# Substitutions in a minibinder against hypoxanthine-guanine phosphoribosyltransferase

The target was hypoxanthine-guanine phosphoribosyltransferase from Periweissella.

Target sequence: MDERIDRVVMTQAEIAAAVKVVADKIRHDYAGITPIMVPIMKGAIVFTADLLRELGDMPFEFDYVDVSSYAHGASTGDLKVEVNVRKDIINRDIILIDEIIDTGLTLDFLVKEFTKLGAKSVKSVVAVDKKAGRSVDIEADYVGAEVPNDYLVGYGMDLDGEMRFLSDIVALKH

Starting binder sequence: MTIEELKEEIKKYAKKAKGEDKELLKKILDAIDVFEEITEKNDKNRESNEKIIIRMFEKIIEELKNS

Modelled complex:
Amino acid sequence: MDERIDRVVMTQAEIAAAVKVVADKIRHDYAGITPIMVPIMKGAIVFTADLLRELGDMPFEFDYVDVSSYAHGASTGDLKVEVNVRKDIINRDIILIDEIIDTGLTLDFLVKEFTKLGAKSVKSVVAVDKKAGRSVDIEADYVGAEVPNDYLVGYGMDLDGEMRFLSDIVALKH
Amino acid sequence: MTIEELKEEIKKYAKKAKGEDKELLKKILDAIDVFEEITEKNDKNRESNEKIIIRMFEKIIEELKNS
């Protein structure tokens, strides 16, 4: 066990159960609708794979966004984060996928950008919600579980590129 | 690049990788298998979805090589 780890917050089994519950809600709400599933590239890939597998035969289209160039330094300030989508999103139902909502800044920005680009609806799904971390007034539409206000790693969340692929979500020592 | 070519590139890189990078690359391979399976189930949009998925994983691997 890495000496930086304080405790397990969610086991792999608990995560899987939460993903299944969220997937069932999405299948229900999107019955008869073909959404575009859009993971946010920084850490959502494991959660996205788990989520899409649990959606079963629900039809969807796929795209992704990379907000690392958006969050990069002020030197890219006039680069507007072009929501770099490859699919036509006009009058489409968008589901943004991220492993965690913390400050909410990324989701807030993307909901606004997809809306500006003409999406019919923009919803979001997160595996975990660090509710105490908000900087803006936004909530995810689908939440696997609420988690404490700790520094979390695993399941796509990293410490400077480390510990991202732990199967559990763990809290680090302060 | 095809999905098979992407997988082979990742496996080659994983042989040289150590520790967490090696585990990351294994998880990426597992994810690619899942995405392959789900795109086959979405036959109407399969070609378009596959192109975008390949580009996404190519970018992820590129970022790992540069980290």

All structures and changes in binding described here were computed, and none was checked by experiment.

1. The paired substitutions N42Q and N49M had a positive predicted effect relative to the starting design. In the binder's loop, N42 had touched target F60 and hydrogen-bonded to its backbone; the longer Q42 kept both contacts and also reached the backbone of target M58. In helix 3, M49 gave up hydrogen bonds to target K87 and the F62 backbone, and lay against target F60 and F62. Methionine plausibly suited these aromatic rings, though neither substitution was tested alone. This variant became the incumbent.

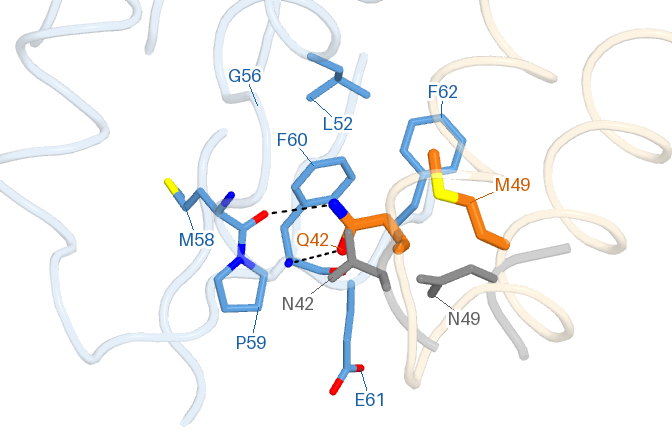
N49M and N42Q near target M58, F60, E61 and F62, with old side chains in gray, new ones in orange and target residues in blue. The close-ups each come from a single predicted structure, whose polar contacts are dashed; only those that persist from model to model count as bonds in the text.

2. For I38L, in helix 2, the predicted effect was strongly negative. Binder I38 had nestled among target A49, L52, R53 and F60, whereas the leucine variant could not be placed reliably on the target. The two side chains match in size and differ in branching, so this site probably depended on shape as well as hydrophobicity. The incumbent stayed.

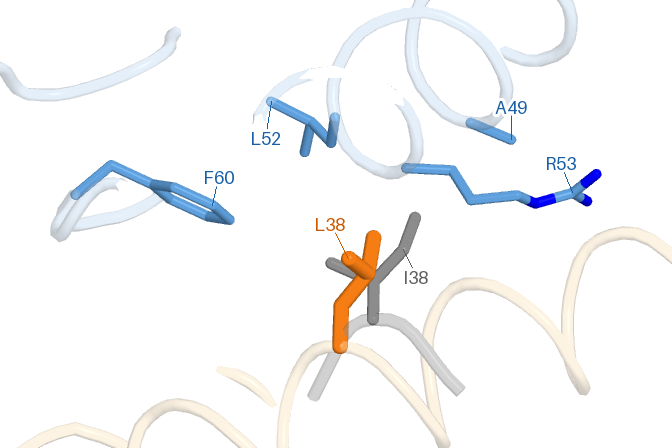
I38L with target A49, L52, R53 and F60.

3. Combining V34E, Q42A and F57T gave a strongly negative predicted effect, and the set was dropped. In the incumbent, V34 had touched target A49 and R53, Q42 had bonded to the target backbone, and F57 had rested on target I45. No dependable complex emerged for the variant. Losing two hydrophobic side chains and the loop's amide could all have contributed.

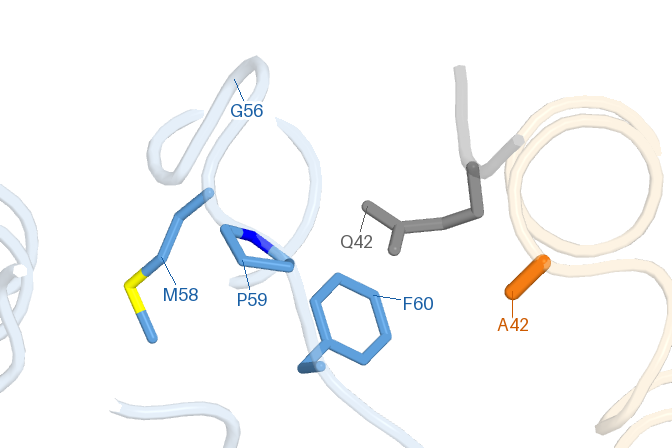
Q42A beside target G56, M58, P59 and F60.

4. The predicted effect of F35L, in helix 2, was strongly negative. Binder F35 had spanned I45, T48 and A49 of a target helix, along with target F62. Leucine only grazed target L52, and binder I38 lost its contact with target A49. The smaller side chain apparently could not fill the space occupied by the ring, and F35 was retained.

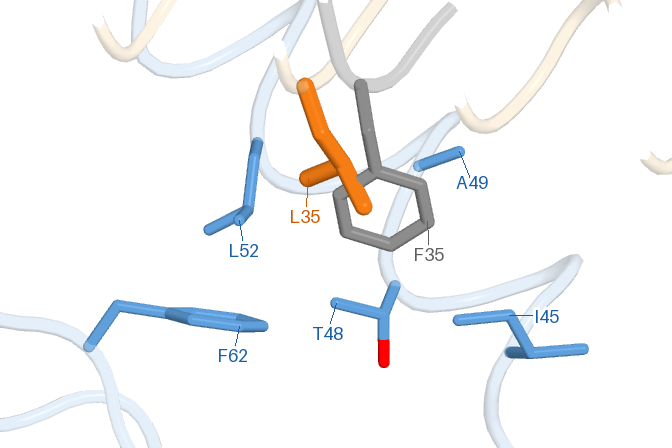
F35L among target I45, T48, A49, L52 and F62.

5. F35M, M49V and I60V together had a strongly negative predicted effect, leaving the incumbent in place. The variant's position on the target was uncertain. It lacked the F35 ring and had shorter side chains where binder M49 had met target F60 and F62, and where binder I60 had met target M41, K42 and I45. Poorer hydrophobic packing was a reasonable explanation, but no single substitution could be blamed.

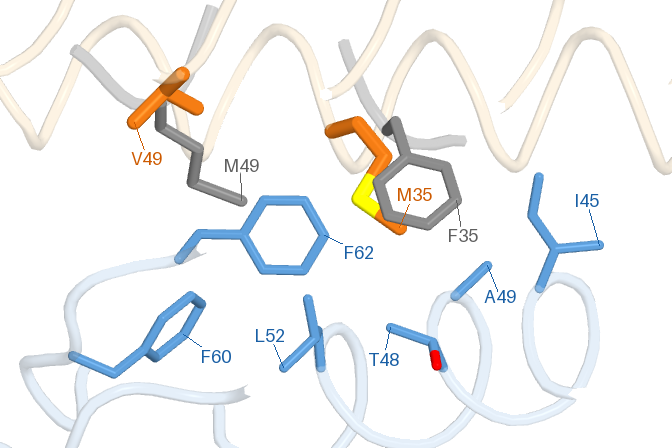
F35M and M49V with target I45, A49, F60 and F62.

6. With L24Y, I38T and E63D, the predicted effect was strongly negative. Binder Y24 added target R164 to its contact with F165, and binder D63 kept the salt bridge to target K42 while no longer sitting near the like charge of target D66. However, the smaller, polar T38 lost target A49 and R53, and binder F35 lost target I45. Weakened packing around position 38 would fit trial 2, although this trial did not isolate it. None of the three was kept.

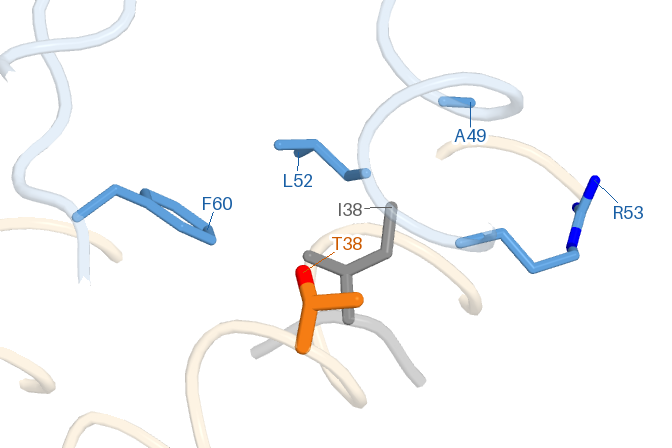
I38T facing target A49, L52, R53 and F60.

7. N45Y, in helix 3, produced a positive predicted effect. Binder N45 had hydrogen-bonded to the backbone of target F60, while tyrosine instead packed against target T34, F60 and E61. The ring's broad surface seemed to be worth more than that bond. The salt bridge from binder E37 to target R53 also disappeared, suggesting that it was dispensable. The Y45 design became the incumbent.

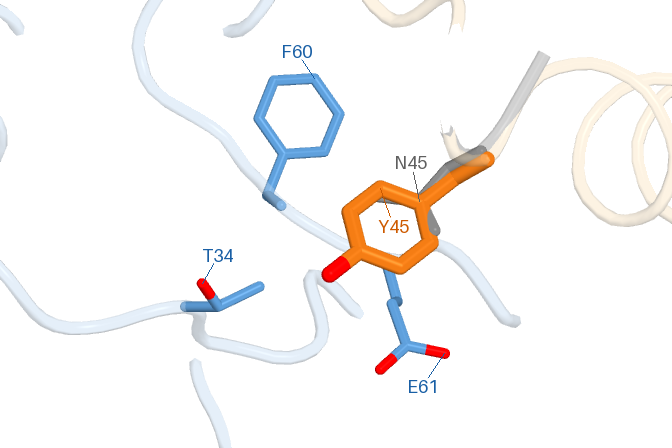
N45Y next to target T34, F60 and E61.

8. Pairing F57L with K59R in helix 3 had a strongly negative predicted effect. Binder R59 preserved lysine's salt bridge to target D66, but L57 only brushed target I45, against which F57 had packed. Binder I38 also lost target A49. The missing ring was the likelier cause, though a cost from arginine could not be excluded. The incumbent was unchanged.

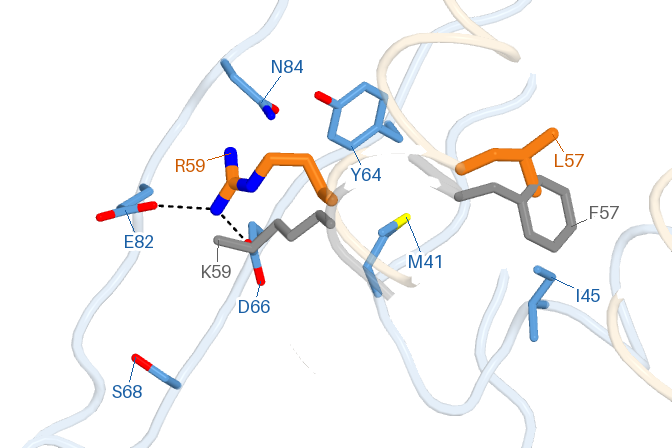
K59R and F57L with target M41, I45, Y64, D66 and E82.

9. For L24F and I28K, both in helix 2, the predicted effect was strongly negative, and both were discarded. Binder L24 had rested against target F165, with binder I28 just within reach of the same ring. The variant yielded no trustworthy bound arrangement, so there were no new contacts to explain the result. Added bulk or charge near that ring may have interfered.

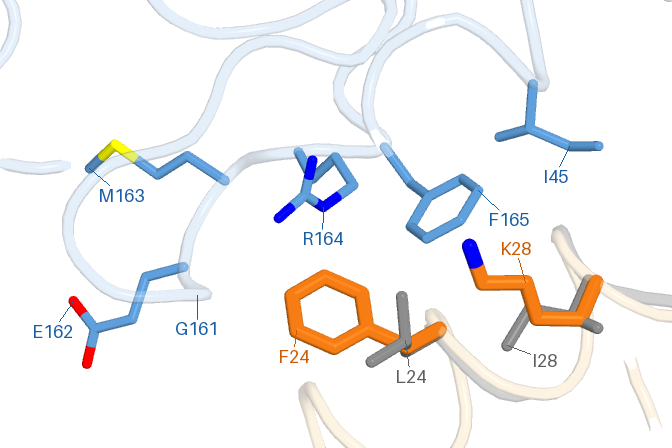
L24F and I28K, laid onto the earlier design's pose, near target I45, E162 and F165.

10. L24H, I28M and Q42M gave a strongly negative predicted effect, and the incumbent stood. The first two altered the binder's contacts with target F165, while Q42M removed the amide that had bonded to the backbone of target M58 and F60. How the variant would sit was unresolved. Like alanine in trial 3, methionine could not make those side-chain bonds, but both had come with other substitutions.

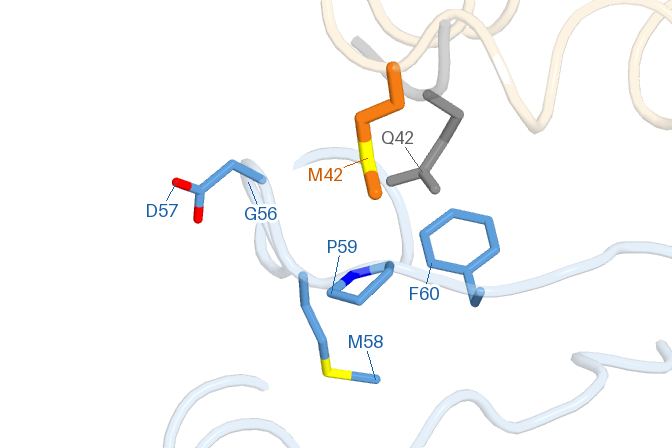
Q42M, superimposed on the earlier design's pose, beside target M58, P59 and F60.

11. The predicted effect of E20K, L24E and I60M together was positive. Binder E20 had lacked a steady partner, whereas K20 formed a salt bridge with target E162, despite lying near the positive target R4. Binder E24 still packed against target F165, so that contact did not require leucine. Binder M60 reached target M41, K42 and I45, where the incumbent's I60 had met only M41. The charge pair, the longer side chain or both may have helped, and all three substitutions entered the incumbent.

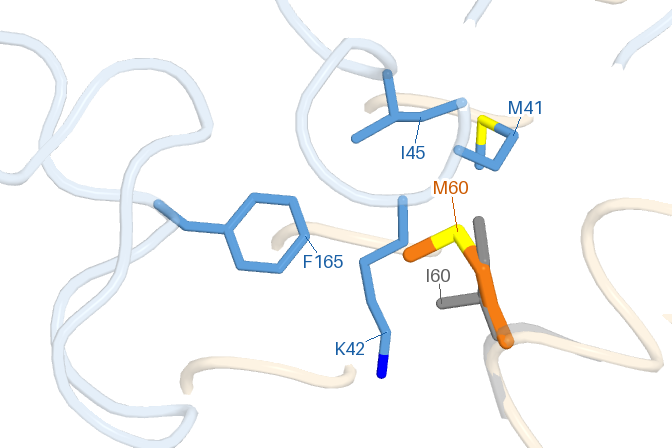
I60M with target M41, K42, I45 and F165.

12. K59L had a negative predicted effect. Binder K59 had formed salt bridges with target D66 and E82, and leucine exchanged them for packing against target Y64. This acidic part of the target appeared to favor a positive charge over extra hydrophobic contact. K59 stayed.

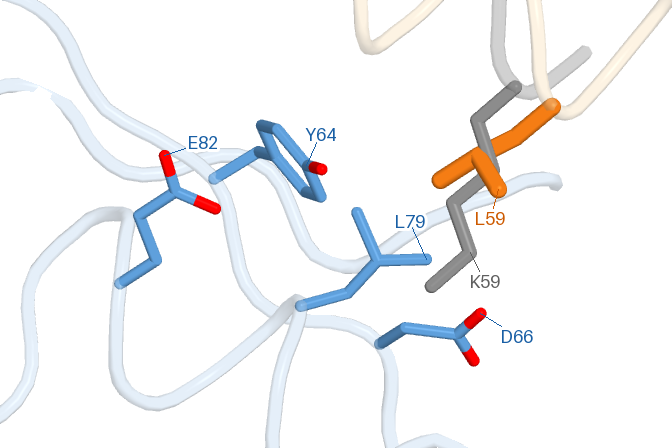
K59L near target Y64, D66 and E82.

13. Introducing K27F and A31M into helix 2 had an essentially neutral predicted effect. Binder F27 kept lysine's contact with target F165 and added target I45 and V46, which M31 also reached, whereas A31 had lacked a stable contact. Meanwhile, binder I28 lost target F165 and binder E37 lost target R53. Gains and losses may have cancelled, and the pair was not adopted.

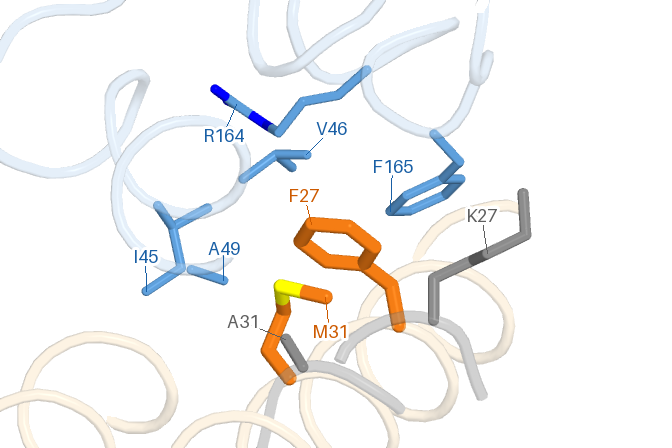
K27F and A31M with target I45, V46 and F165.

14. With K27F and I54V, the predicted effect was about neutral, so the incumbent remained. Binder F27 touched target V46 as well as F165, while position 54 had no lasting target contact before or after. Binder I28 again lost target F165, and binder E63 lost its salt bridge to target K42. As in trial 13, the added ring seemed to redistribute contacts without a net gain.

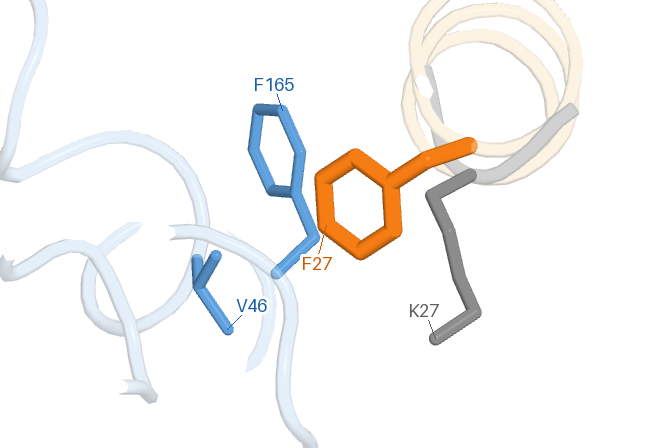
K27F beside target V46 and F165.

15. V34Y, in helix 2, had a strongly negative predicted effect. The compact binder V34 had fitted against target A49 and R53, and with tyrosine no credible binding mode was found. Space there was probably limited, which would also fit the result with the longer glutamate in trial 3. Valine was kept.

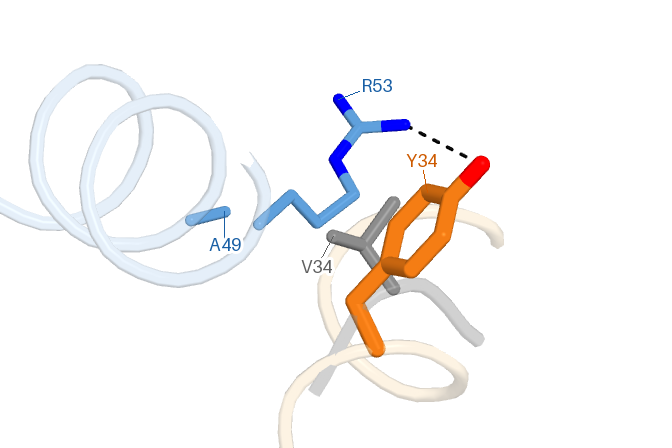
V34Y facing target A49 and R53.

16. The predicted effect of I52Q, in helix 3, was roughly neutral. Binder I52 had lain across target F62, D63 and Y64, while glutamine touched only F62. The contacts did not explain why this loss cost so little. The substitution was not carried forward.

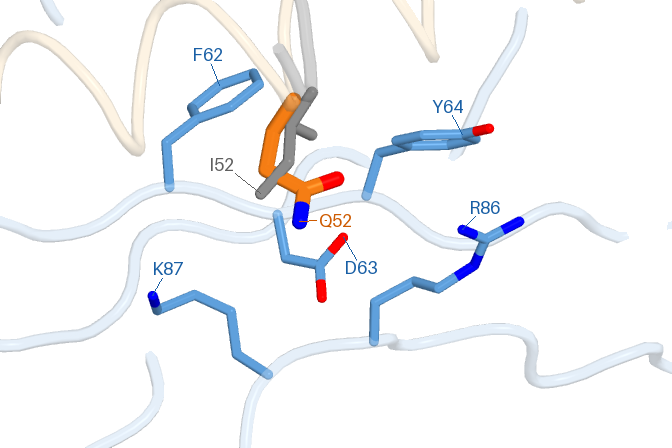
I52Q with target F62, D63 and Y64.

The best design overall was the incumbent from trial 11, carrying E20K, L24E, N42Q, N45Y, N49M and I60M. Their combined predicted effect relative to the start was strongly positive, and the interface was modelled with confidence.

Final binder sequence: MTIEELKEEIKKYAKKAKGKDKEELKKILDAIDVFEEITEKQDKYRESMEKIIIRMFEKMIEELKNS

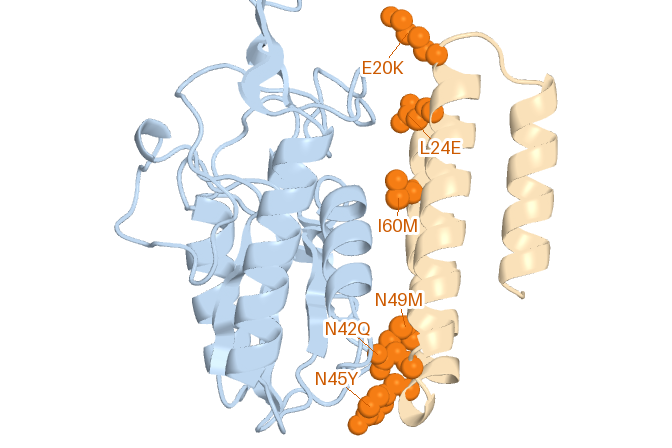
The whole final complex, with the target in pale blue, the binder in pale orange and side chains that differ from the start as orange spheres.

Against this target, the predictions favored a closely fitted hydrophobic core. Single substitutions gave the clearest evidence: the binder did best with a compact valine at 34, an aromatic ring at 35 and isoleucine at 38, together covering the target helix from I45 to R53 and the nearby F60 and F62. Binder F57, against target I45, probably belonged to that core too. Binder I53 and M56 also packed there but were never varied.

Around the core, the predictions favored tyrosine at binder position 45 and a positive charge at 59, facing target D66 and E82. Glutamine at 42 for backbone hydrogen bonds, methionines at 49 and 60 for packing, and lysine at 20 opposite target E162 were supported only in combinations. Binder positions 27, 31, 52 and 54 tolerated the substitutions tried, without gain. The changes to avoid, by these predictions, were enlarging V34, shrinking F35 and probably F57, reshaping I38 and removing the charge of K59.